The target is a bacterial CHP02436-containing protein, and the sequence shown may be one domain of it. The binder, a nanobody (VHH), addresses a largely helical site centred on the target's C-terminal helix.

Target sequence: MNEQEFKDRTKKLALRVIRLVGKLPNNYIAEVIGKQLLRSATSVGANYRAACRGKSTADLIAKLGIVLEEADECLYWMEILIEAELVAAEKLKSLMSETNEIVAMIVASIKTLRTKTKPQPKI

Starting nanobody: EVQLVESGGGLVQPGRSLTLSCAASGFEISSNQIGWYRQAPGKQRELVAAILLFKTVYADSVKGRFTISRDNAKNSIYLQMNSLRPEDTALYYCAAIDYRTNKIYWGQGTQVTVSS

Structure prediction before any mutation:
Amino acid sequence: MNEQEFKDRTKKLALRVIRLVGKLPNNYIAEVIGKQLLRSATSVGANYRAACRGKSTADLIAKLGIVLEEADECLYWMEILIEAELVAAEKLKSLMSETNEIVAMIVASIKTLRTKTKPQPKI
Amino acid sequence: EVQLVESGGGLVQPGRSLTLSCAASGFEISSNQIGWYRQAPGKQRELVAAILLFKTVYADSVKGRFTISRDNAKNSIYLQMNSLRPEDTALYYCAAIDYRTNKIYWGQGTQVTVSS
């Protein structure tokens, strides 16, 4: 996977959320939650593009932290949609799985940049 | 079953170049985070260079002198080290993170010694 492929994955996430939000029930609660989900999902890719332009390790960590927050927030709003019975869990399974993969990759990137692990014993 | 095997370390004079290799088995480097760390005597392990989400990062102390690269066909990464200095002397480790489990895999390390 390369930088452009991850930009494409995060954009595709946003587009899938756009289609999901467009199919939400027509009521005020779904509208409010849908707007929050839409904002967070579109921000994932936008902030990732900004992280790609970062010049220092500290700047990159900070910007990836923002991407992580937005991606985790997407998961939260999707959980709310399920628990409020506005969307069936099976309809969000694939989208939540992809979002969870994106979260995991960002966490691993921050861990690589930030963590100095102690030497492990060698035999 | 994940293994990382470093090679290419040695004793070199200041100003010379050296290439480290890390061959991976048991996972695909093309879809994971992988990089080089080093530990000098009496110091903490530090990041040297890494391929993250296919964005390459370098420690400030090696920027412009070291280049990380990847060969997906050989499932291997390389560290080209140019203009070596005595302070680059360290045990160099290849490390990878399985982002699904958040588990870190370490190689055994290869010694680089820069001395006149």
């Amino acid at each position: 996977m390369n930088e452009q492929e991850f930009k494409d994955r995060t954009k595709k996430l946003a587009l899938r959320v756009i289609r999901l939000v467009g199919k939400l029930p027509n009521n005020y609660i779904a509208e409010v939650i849908g707007k929050q989900l839409l904002r967070s999902a579109t921000s994932v890719g936008a902030n990732y593009r900004a992280a790609c332009r970062g010049k220092s390790t500290a700047d990159l960590i900070a910007k990836l932290g923002i991407v992580l927050e937005e991606a985790d927030e997407c998961l939260y709003w999707m959980e709310i949609l399920i628990e409020a019975e506005l969307v069936a869990a099976e309809k969000l399974k694939s989208l939540m799985s992809e979002t969870n993969e994106i979260v995991a990759m960002i966490v691993a990137s921050i861990k690589t940049l930030r963590t100095k692990t102690k030497p492990q014993p060698k035999i | 079953e994940v293994q990382l095997v470093e090679s290419g370390g040695g004793l070199v004079q200041p100003g010379r170049s050296l290439t480290l290799s890390c061959a991976a088995s048991g996972f695909e480097i093309s879809s994971n985070q992988i990089g080089w760390y080093r530990q000098a005597p009496g110091k903490q392990r530090e990041l040297v260079a890494a391929i993250l989400l296919f964005k390459t990062v370098y420690a400030d102390s090696v920027k412009g002198r070291f280049t990380i690269s990847r060969d997906n066909a050989k499932n291997s990464i390389y560290l080209q080290m140019n203009s070596l200095r005595p302070e680059d002397t360290a045990l160099y480790y290849c490390a990878a993170i399985d982002y699904r489990t958040n588990k870190i895999y370490w190689g055994q390390g290869t010694q680089v010694t820069v001395s006149s």

Numbering is sequential along each chain, not by an antibody scheme, and all mutations are in the binder. Initially it covers the target helix from E101 to L113 and also reaches target C52 and L60. All structures and outcomes here are computed predictions, not laboratory measurements.

## Variant 1: position 100

The mutation is R to H at position 100 in CDR3, where arginine forms a salt bridge with target E101. Predicted binding is weaker than for the starting design, and no reliable pose emerges. A mostly neutral histidine may suit this acidic neighbourhood less than a flexible, positive side chain.

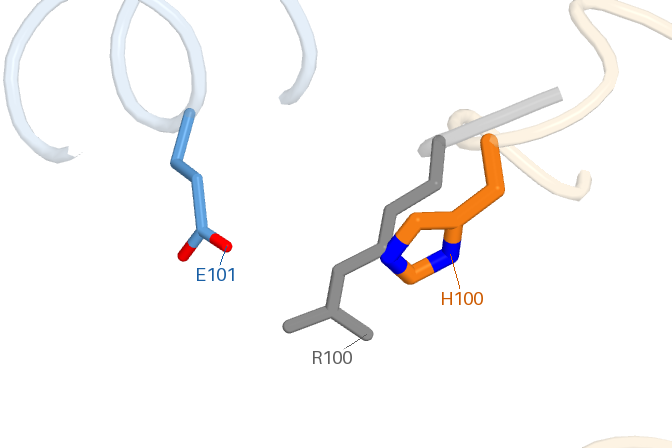
R to H at position 100 beside target E101, with the old side chain gray, the new one orange and target residues blue. Only one of the repeated predictions is pictured each time, with dashes for its possible hydrogen bonds; the discussion ignores those that don't recur across predictions.

## Variant 2: position 100

R to Y at position 100 replaces the same partner of target E101. Predicted binding is far weaker. The complex cannot be placed with confidence, but a rigid, uncharged ring plausibly fits poorly here.

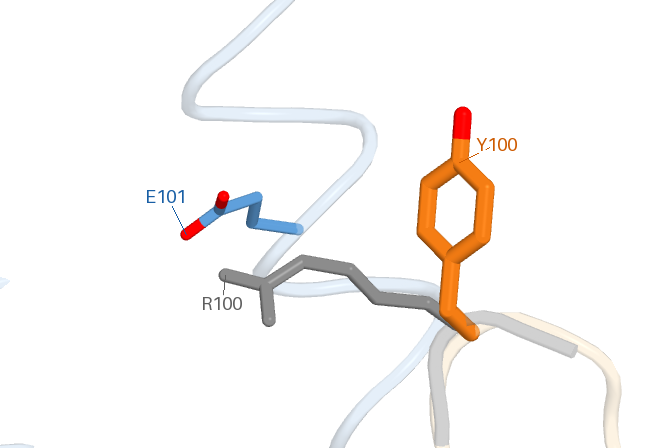
R to Y at position 100, with target E101.

## Variant 3: positions 52 and 102

This variant combines L to Q at position 52 (CDR2) with N to W at position 102 (CDR3). L52 rests on target S109, T112 and L113, while N102 touches target K111 and hydrogen-bonds to it through its own backbone. Together they greatly weaken predicted binding. The pose is uncertain, and either polarity at 52 or bulk at 102 could be responsible.

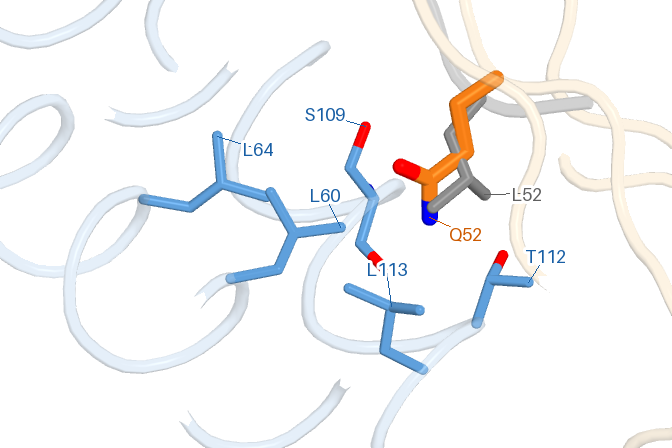
L to Q at position 52, overlaid on the earlier design's pose, with target L60, L64, S109, T112 and L113.

## Variant 4: position 53

L to I at position 53 alters a CDR2 residue lying against target M105. Predicted binding is essentially unchanged, so the starting design remains the current lead. Isoleucine keeps that contact and adds target M1 and F6, apparently without net benefit.

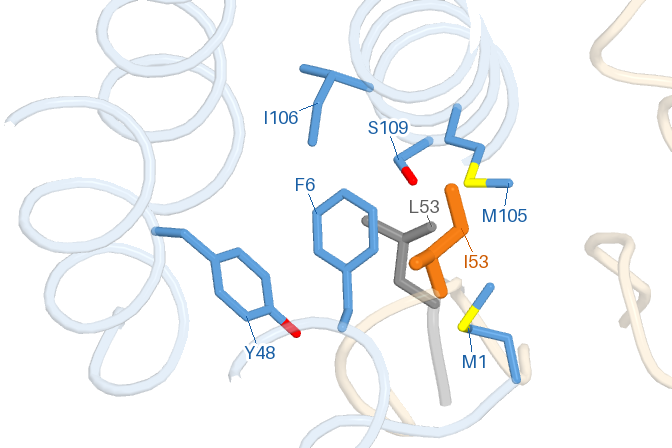
L to I at position 53, with target M1, F6 and M105.

## Variant 5: position 99

Y to R at position 99 replaces a CDR3 tyrosine that hydrogen-bonds to target E101 and lies across E101, A104 and M105. The result is weaker predicted binding, with no dependable pose. Although arginine could pair with the glutamate, its charge probably suits the nonpolar alanine and methionine poorly.

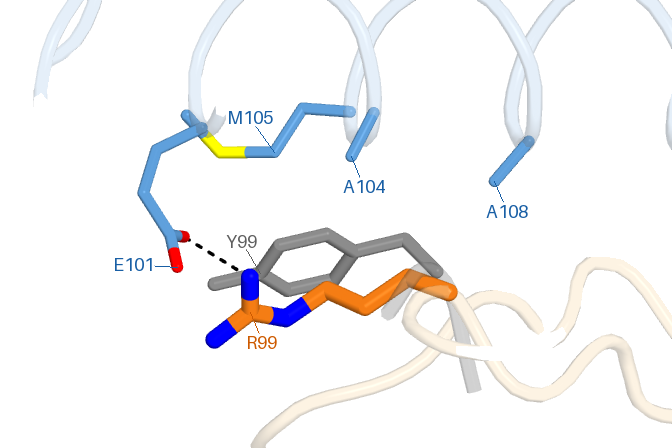
Y to R at position 99, with target E101, A104, M105 and A108.

## Variant 6: position 99

Y to A at position 99 removes the ring covering target E101, A104 and M105. Predicted binding weakens. The pose is unresolved, but alanine is probably too small to cover this patch.

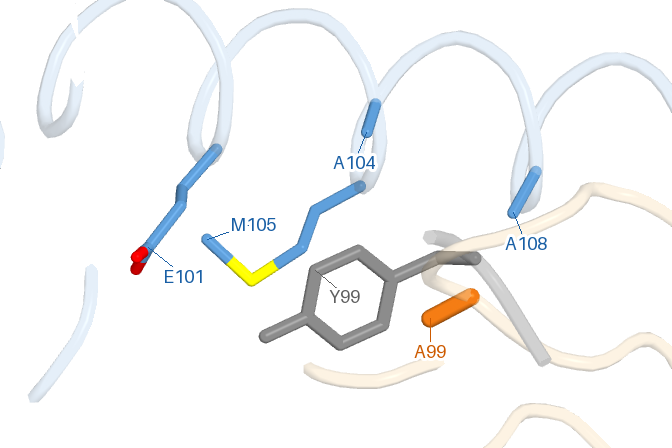
Y to A at position 99, with target E101, A104, M105 and A108.

## Variant 7: position 33

Q to T at position 33 changes a CDR1 residue that contacts target A108 and S109 and hydrogen-bonds to the latter. Predicted binding is stronger, and this variant becomes the current lead. T33 touches target A108 and T112, with its hydrogen bond now on T112, and binder I104 gains contact with target T115. The shorter side chain may present its hydroxyl to the helix at little cost in flexibility.

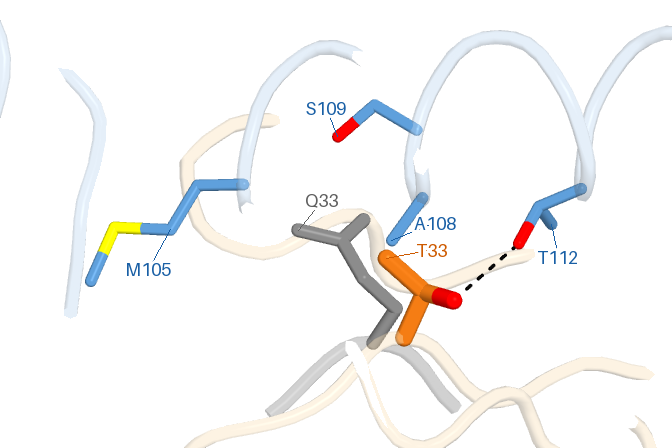
Q to T at position 33, with target A108, S109 and T112.

## Variant 8: position 104

The mutation is I to R at position 104 in CDR3, where isoleucine now touches target T115. It strengthens predicted binding and is carried forward. R104 lies along target K111 and hydrogen-bonds to its backbone. A long side chain with a polar tip can both pack and bond, which may explain its advantage over isoleucine.

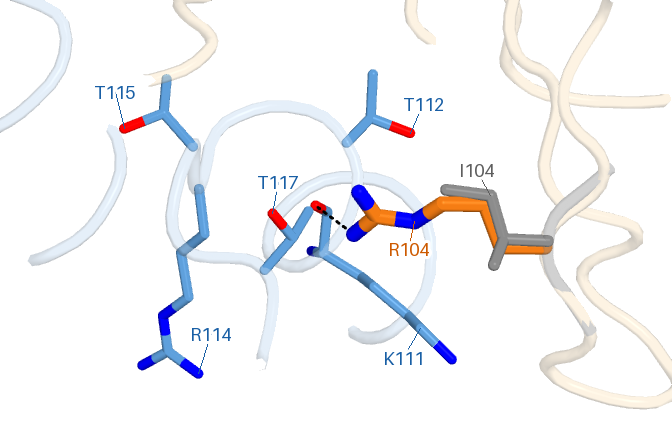
I to R at position 104, with target K111, T115 and T117.

## Variant 9: position 55

K to M at position 55 replaces a CDR2 lysine that contacts target L60 and hydrogen-bonds to the backbone of target C52. Stronger predicted binding makes this the current lead. M55 settles against target E3, Y48, C52 and L60, while binder V57 reaches target L60 and binder Y99 recovers contacts with target E101 that lapsed in variant 8. This mostly nonpolar patch seems to reward packing over the lost hydrogen bond.

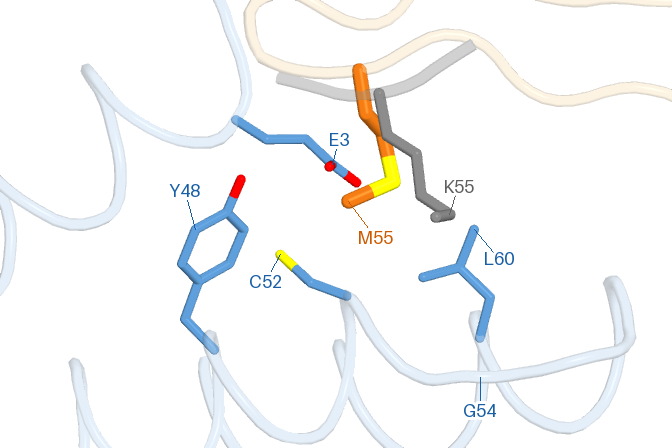
K to M at position 55, with target E3, Y48, C52 and L60.

## Variant 10: position 35

G to Q at position 35 adds a side chain in CDR1, where glycine has no consistent target contact. Predicted binding is weaker. Q35 touches and hydrogen-bonds to target T112, but binder V57 loses target L60. The added bulk may shift the interface enough to outweigh the new bond.

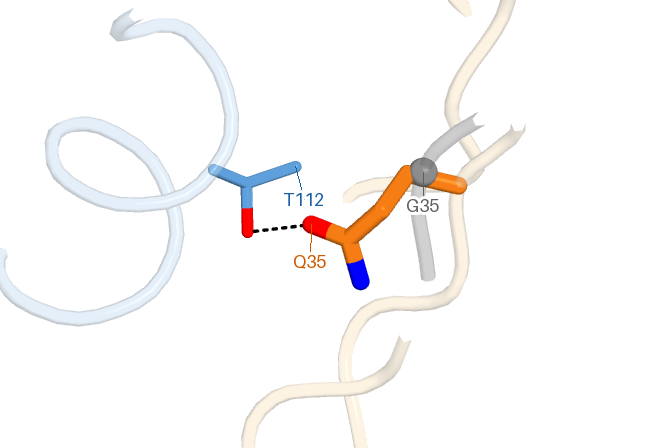
G to Q at position 35, with target T112.

## Variant 11: positions 34 and 52

I to D at position 34 (CDR1) accompanies L to Y at position 52. I34 only grazes target T112, whereas L52 sits on target S109, T112 and L113. Predicted binding is much weaker, and no trustworthy pose is found. Aspartate may disturb the nanobody's core, or tyrosine may crowd the helix; the two effects cannot be separated.

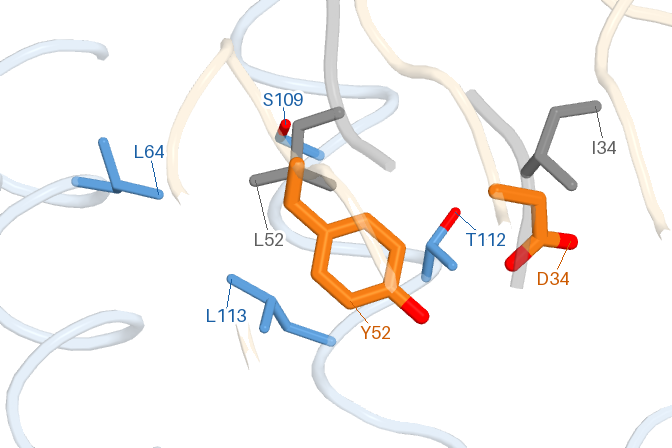
L to Y at position 52 and I to D at position 34, with target L64, S109, T112 and L113.

## Variant 12: position 104

R to E at position 104 reverses the charge of the residue that contacts target K111 and bonds to its backbone. Predicted binding stays about level, and arginine is retained. E104 packs against target K111 and forms a salt bridge with it, while binder W106 gains target K118 and P119. Either charge appears acceptable when the side chain makes a polar link to this lysine.

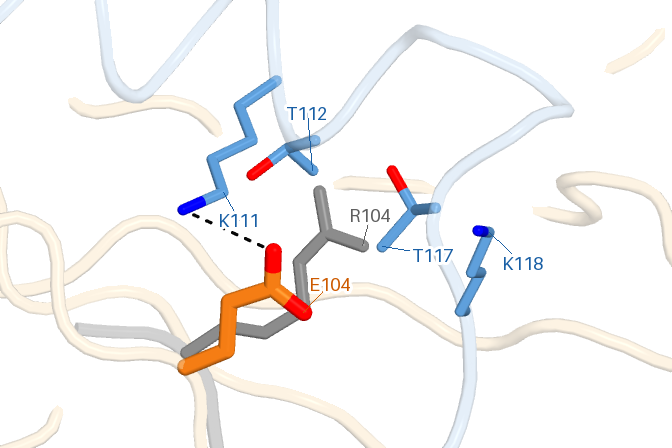
R to E at position 104, with target K111, T117 and K118.

## Variant 13: position 97

I to F at position 97 enlarges a CDR3 residue nestled among target A108, K111 and T112. Predicted binding becomes far weaker. F97 keeps the first two contacts but loses T112, and binder N102 bonds to target K111 through its side chain instead of its backbone. The flat ring probably fits a space that the branched isoleucine matches more closely.

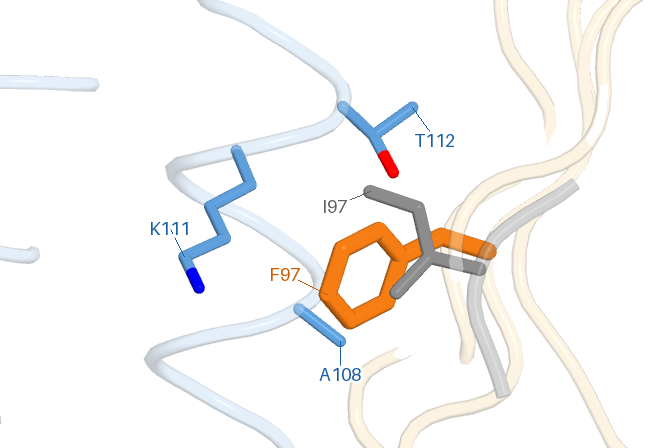
I to F at position 97, with target A108, K111 and T112.

## Variant 14: position 99

Y to E at position 99 substitutes an acid for the ring on target E101, A104 and M105. Relative to the current lead, predicted binding is weaker. E99 contacts target A104, M105 and A108 and bonds to the M105 backbone, but binder R100 loses its salt bridge. A negative charge is probably unfavorable on a nonpolar patch beside target E101.

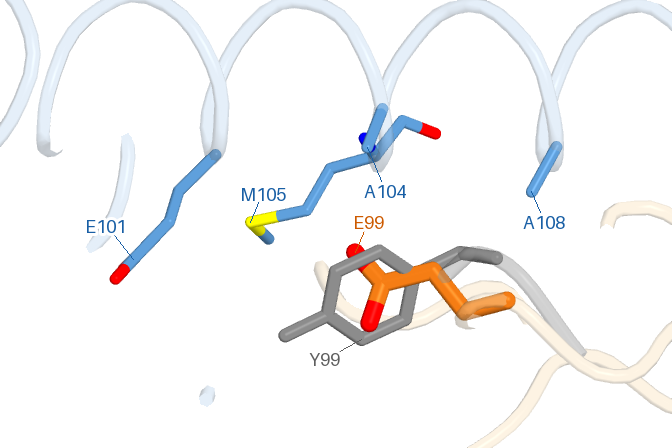
Y to E at position 99, with target E101, A104, M105 and A108.

## Variant 15: position 53

L to P at position 53 replaces the leucine touching target M105. Predicted binding strengthens, and proline joins the current lead. P53 touches the same residue, so contacts do not explain the gain. Proline may stiffen CDR2 in a shape suited to the target.

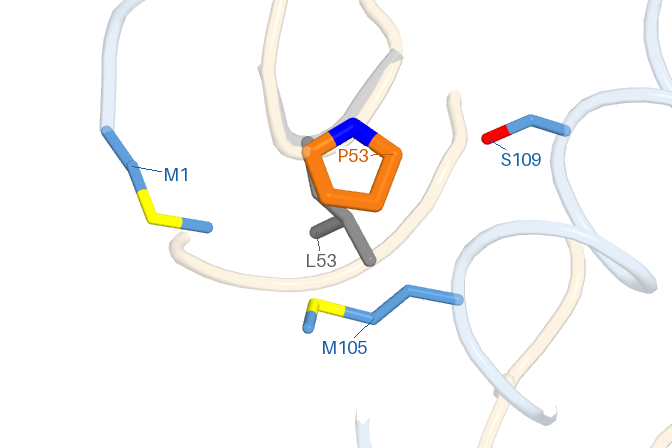
L to P at position 53, with target M1, M105 and S109.

## Variant 16: positions 99 and 100

Y to F at position 99 is paired with R to K at position 100. Both original residues bond to target E101, and Y99 also covers target A104 and M105. There is no appreciable change in predicted binding, and neither mutation is kept. F99 contacts target M105 and A108, while K100 has no stable partner. Direct bonds to the glutamate thus seem dispensable, at least with a hydrophobic residue at 99 and a positive one at 100.

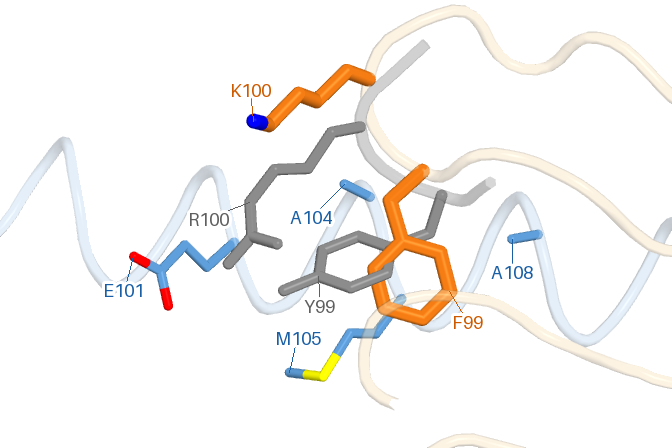
Y to F at position 99 and R to K at position 100, with target E101, A104, M105 and A108.

## Variant 17: positions 32 and 99

N to A at position 32 (CDR1) comes with Y to I at position 99. N32 makes no persistent target contact, while Y99 bonds to target E101 and covers A104 and M105. Predicted binding is stronger, and both mutations are kept. A32 stays off the target, I99 contacts target A104 and M105, and binder R104 gains target T117. The R100 salt bridge disappears, as does the packing of binder T33 on target T112 and binder Y37 on target T115. Isoleucine may suit the nonpolar patch, but neither mutation can be credited alone.

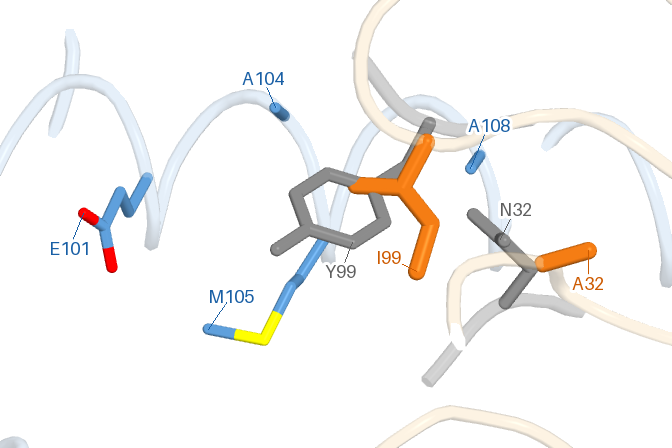
Y to I at position 99 and N to A at position 32, with target E101, A104, M105 and A108.

## The resulting design

Variant 17 is the best overall, carrying A32, T33, P53, M55, I99 and R104. Its predicted binding is far stronger than that of the starting nanobody, and its interface is modelled with confidence.

Final nanobody: EVQLVESGGGLVQPGRSLTLSCAASGFEISSATIGWYRQAPGKQRELVAAILPFMTVYADSVKGRFTISRDNAKNSIYLQMNSLRPEDTALYYCAAIDIRTNKRYWGQGTQVTVSS

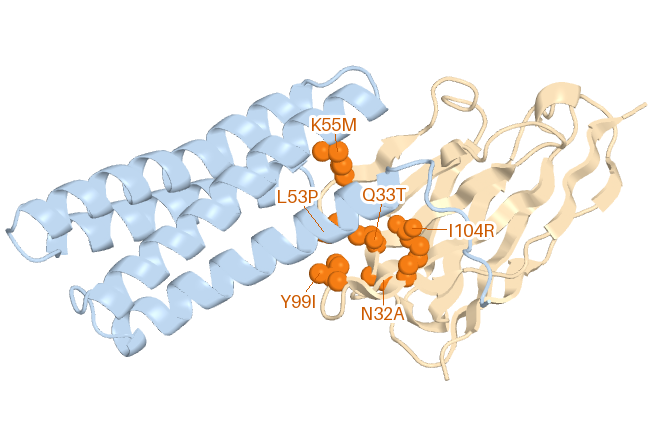
The final complex, with the target pale blue, the binder pale orange and side chains that differ from the start as orange spheres.

## What the predictions favor

Along the target helix from A104 to L113, the predictions favor aliphatic side chains, supplied by binder L47, L52, V57, I97 and I99. Hydrogen bonds complete this face: binder T33 and Y37 engage target T112, and binder N102 and R104 engage target K111. Position 33 favors threonine over glutamine, and position 104 accepts a long polar residue of either charge. In CDR2, proline is favored at 53, while binder F54 and M55 cover the mostly hydrophobic surface around target Y48.

The predictions argue against an aromatic ring at 97, charged or very small residues at 99, histidine or tyrosine at 100, and added bulk at 35. Leucine is best kept at 52, although its replacements appear only alongside other mutations. Overall, a side chain's fit in size and polarity seems to matter more to predicted binding than extra contacts.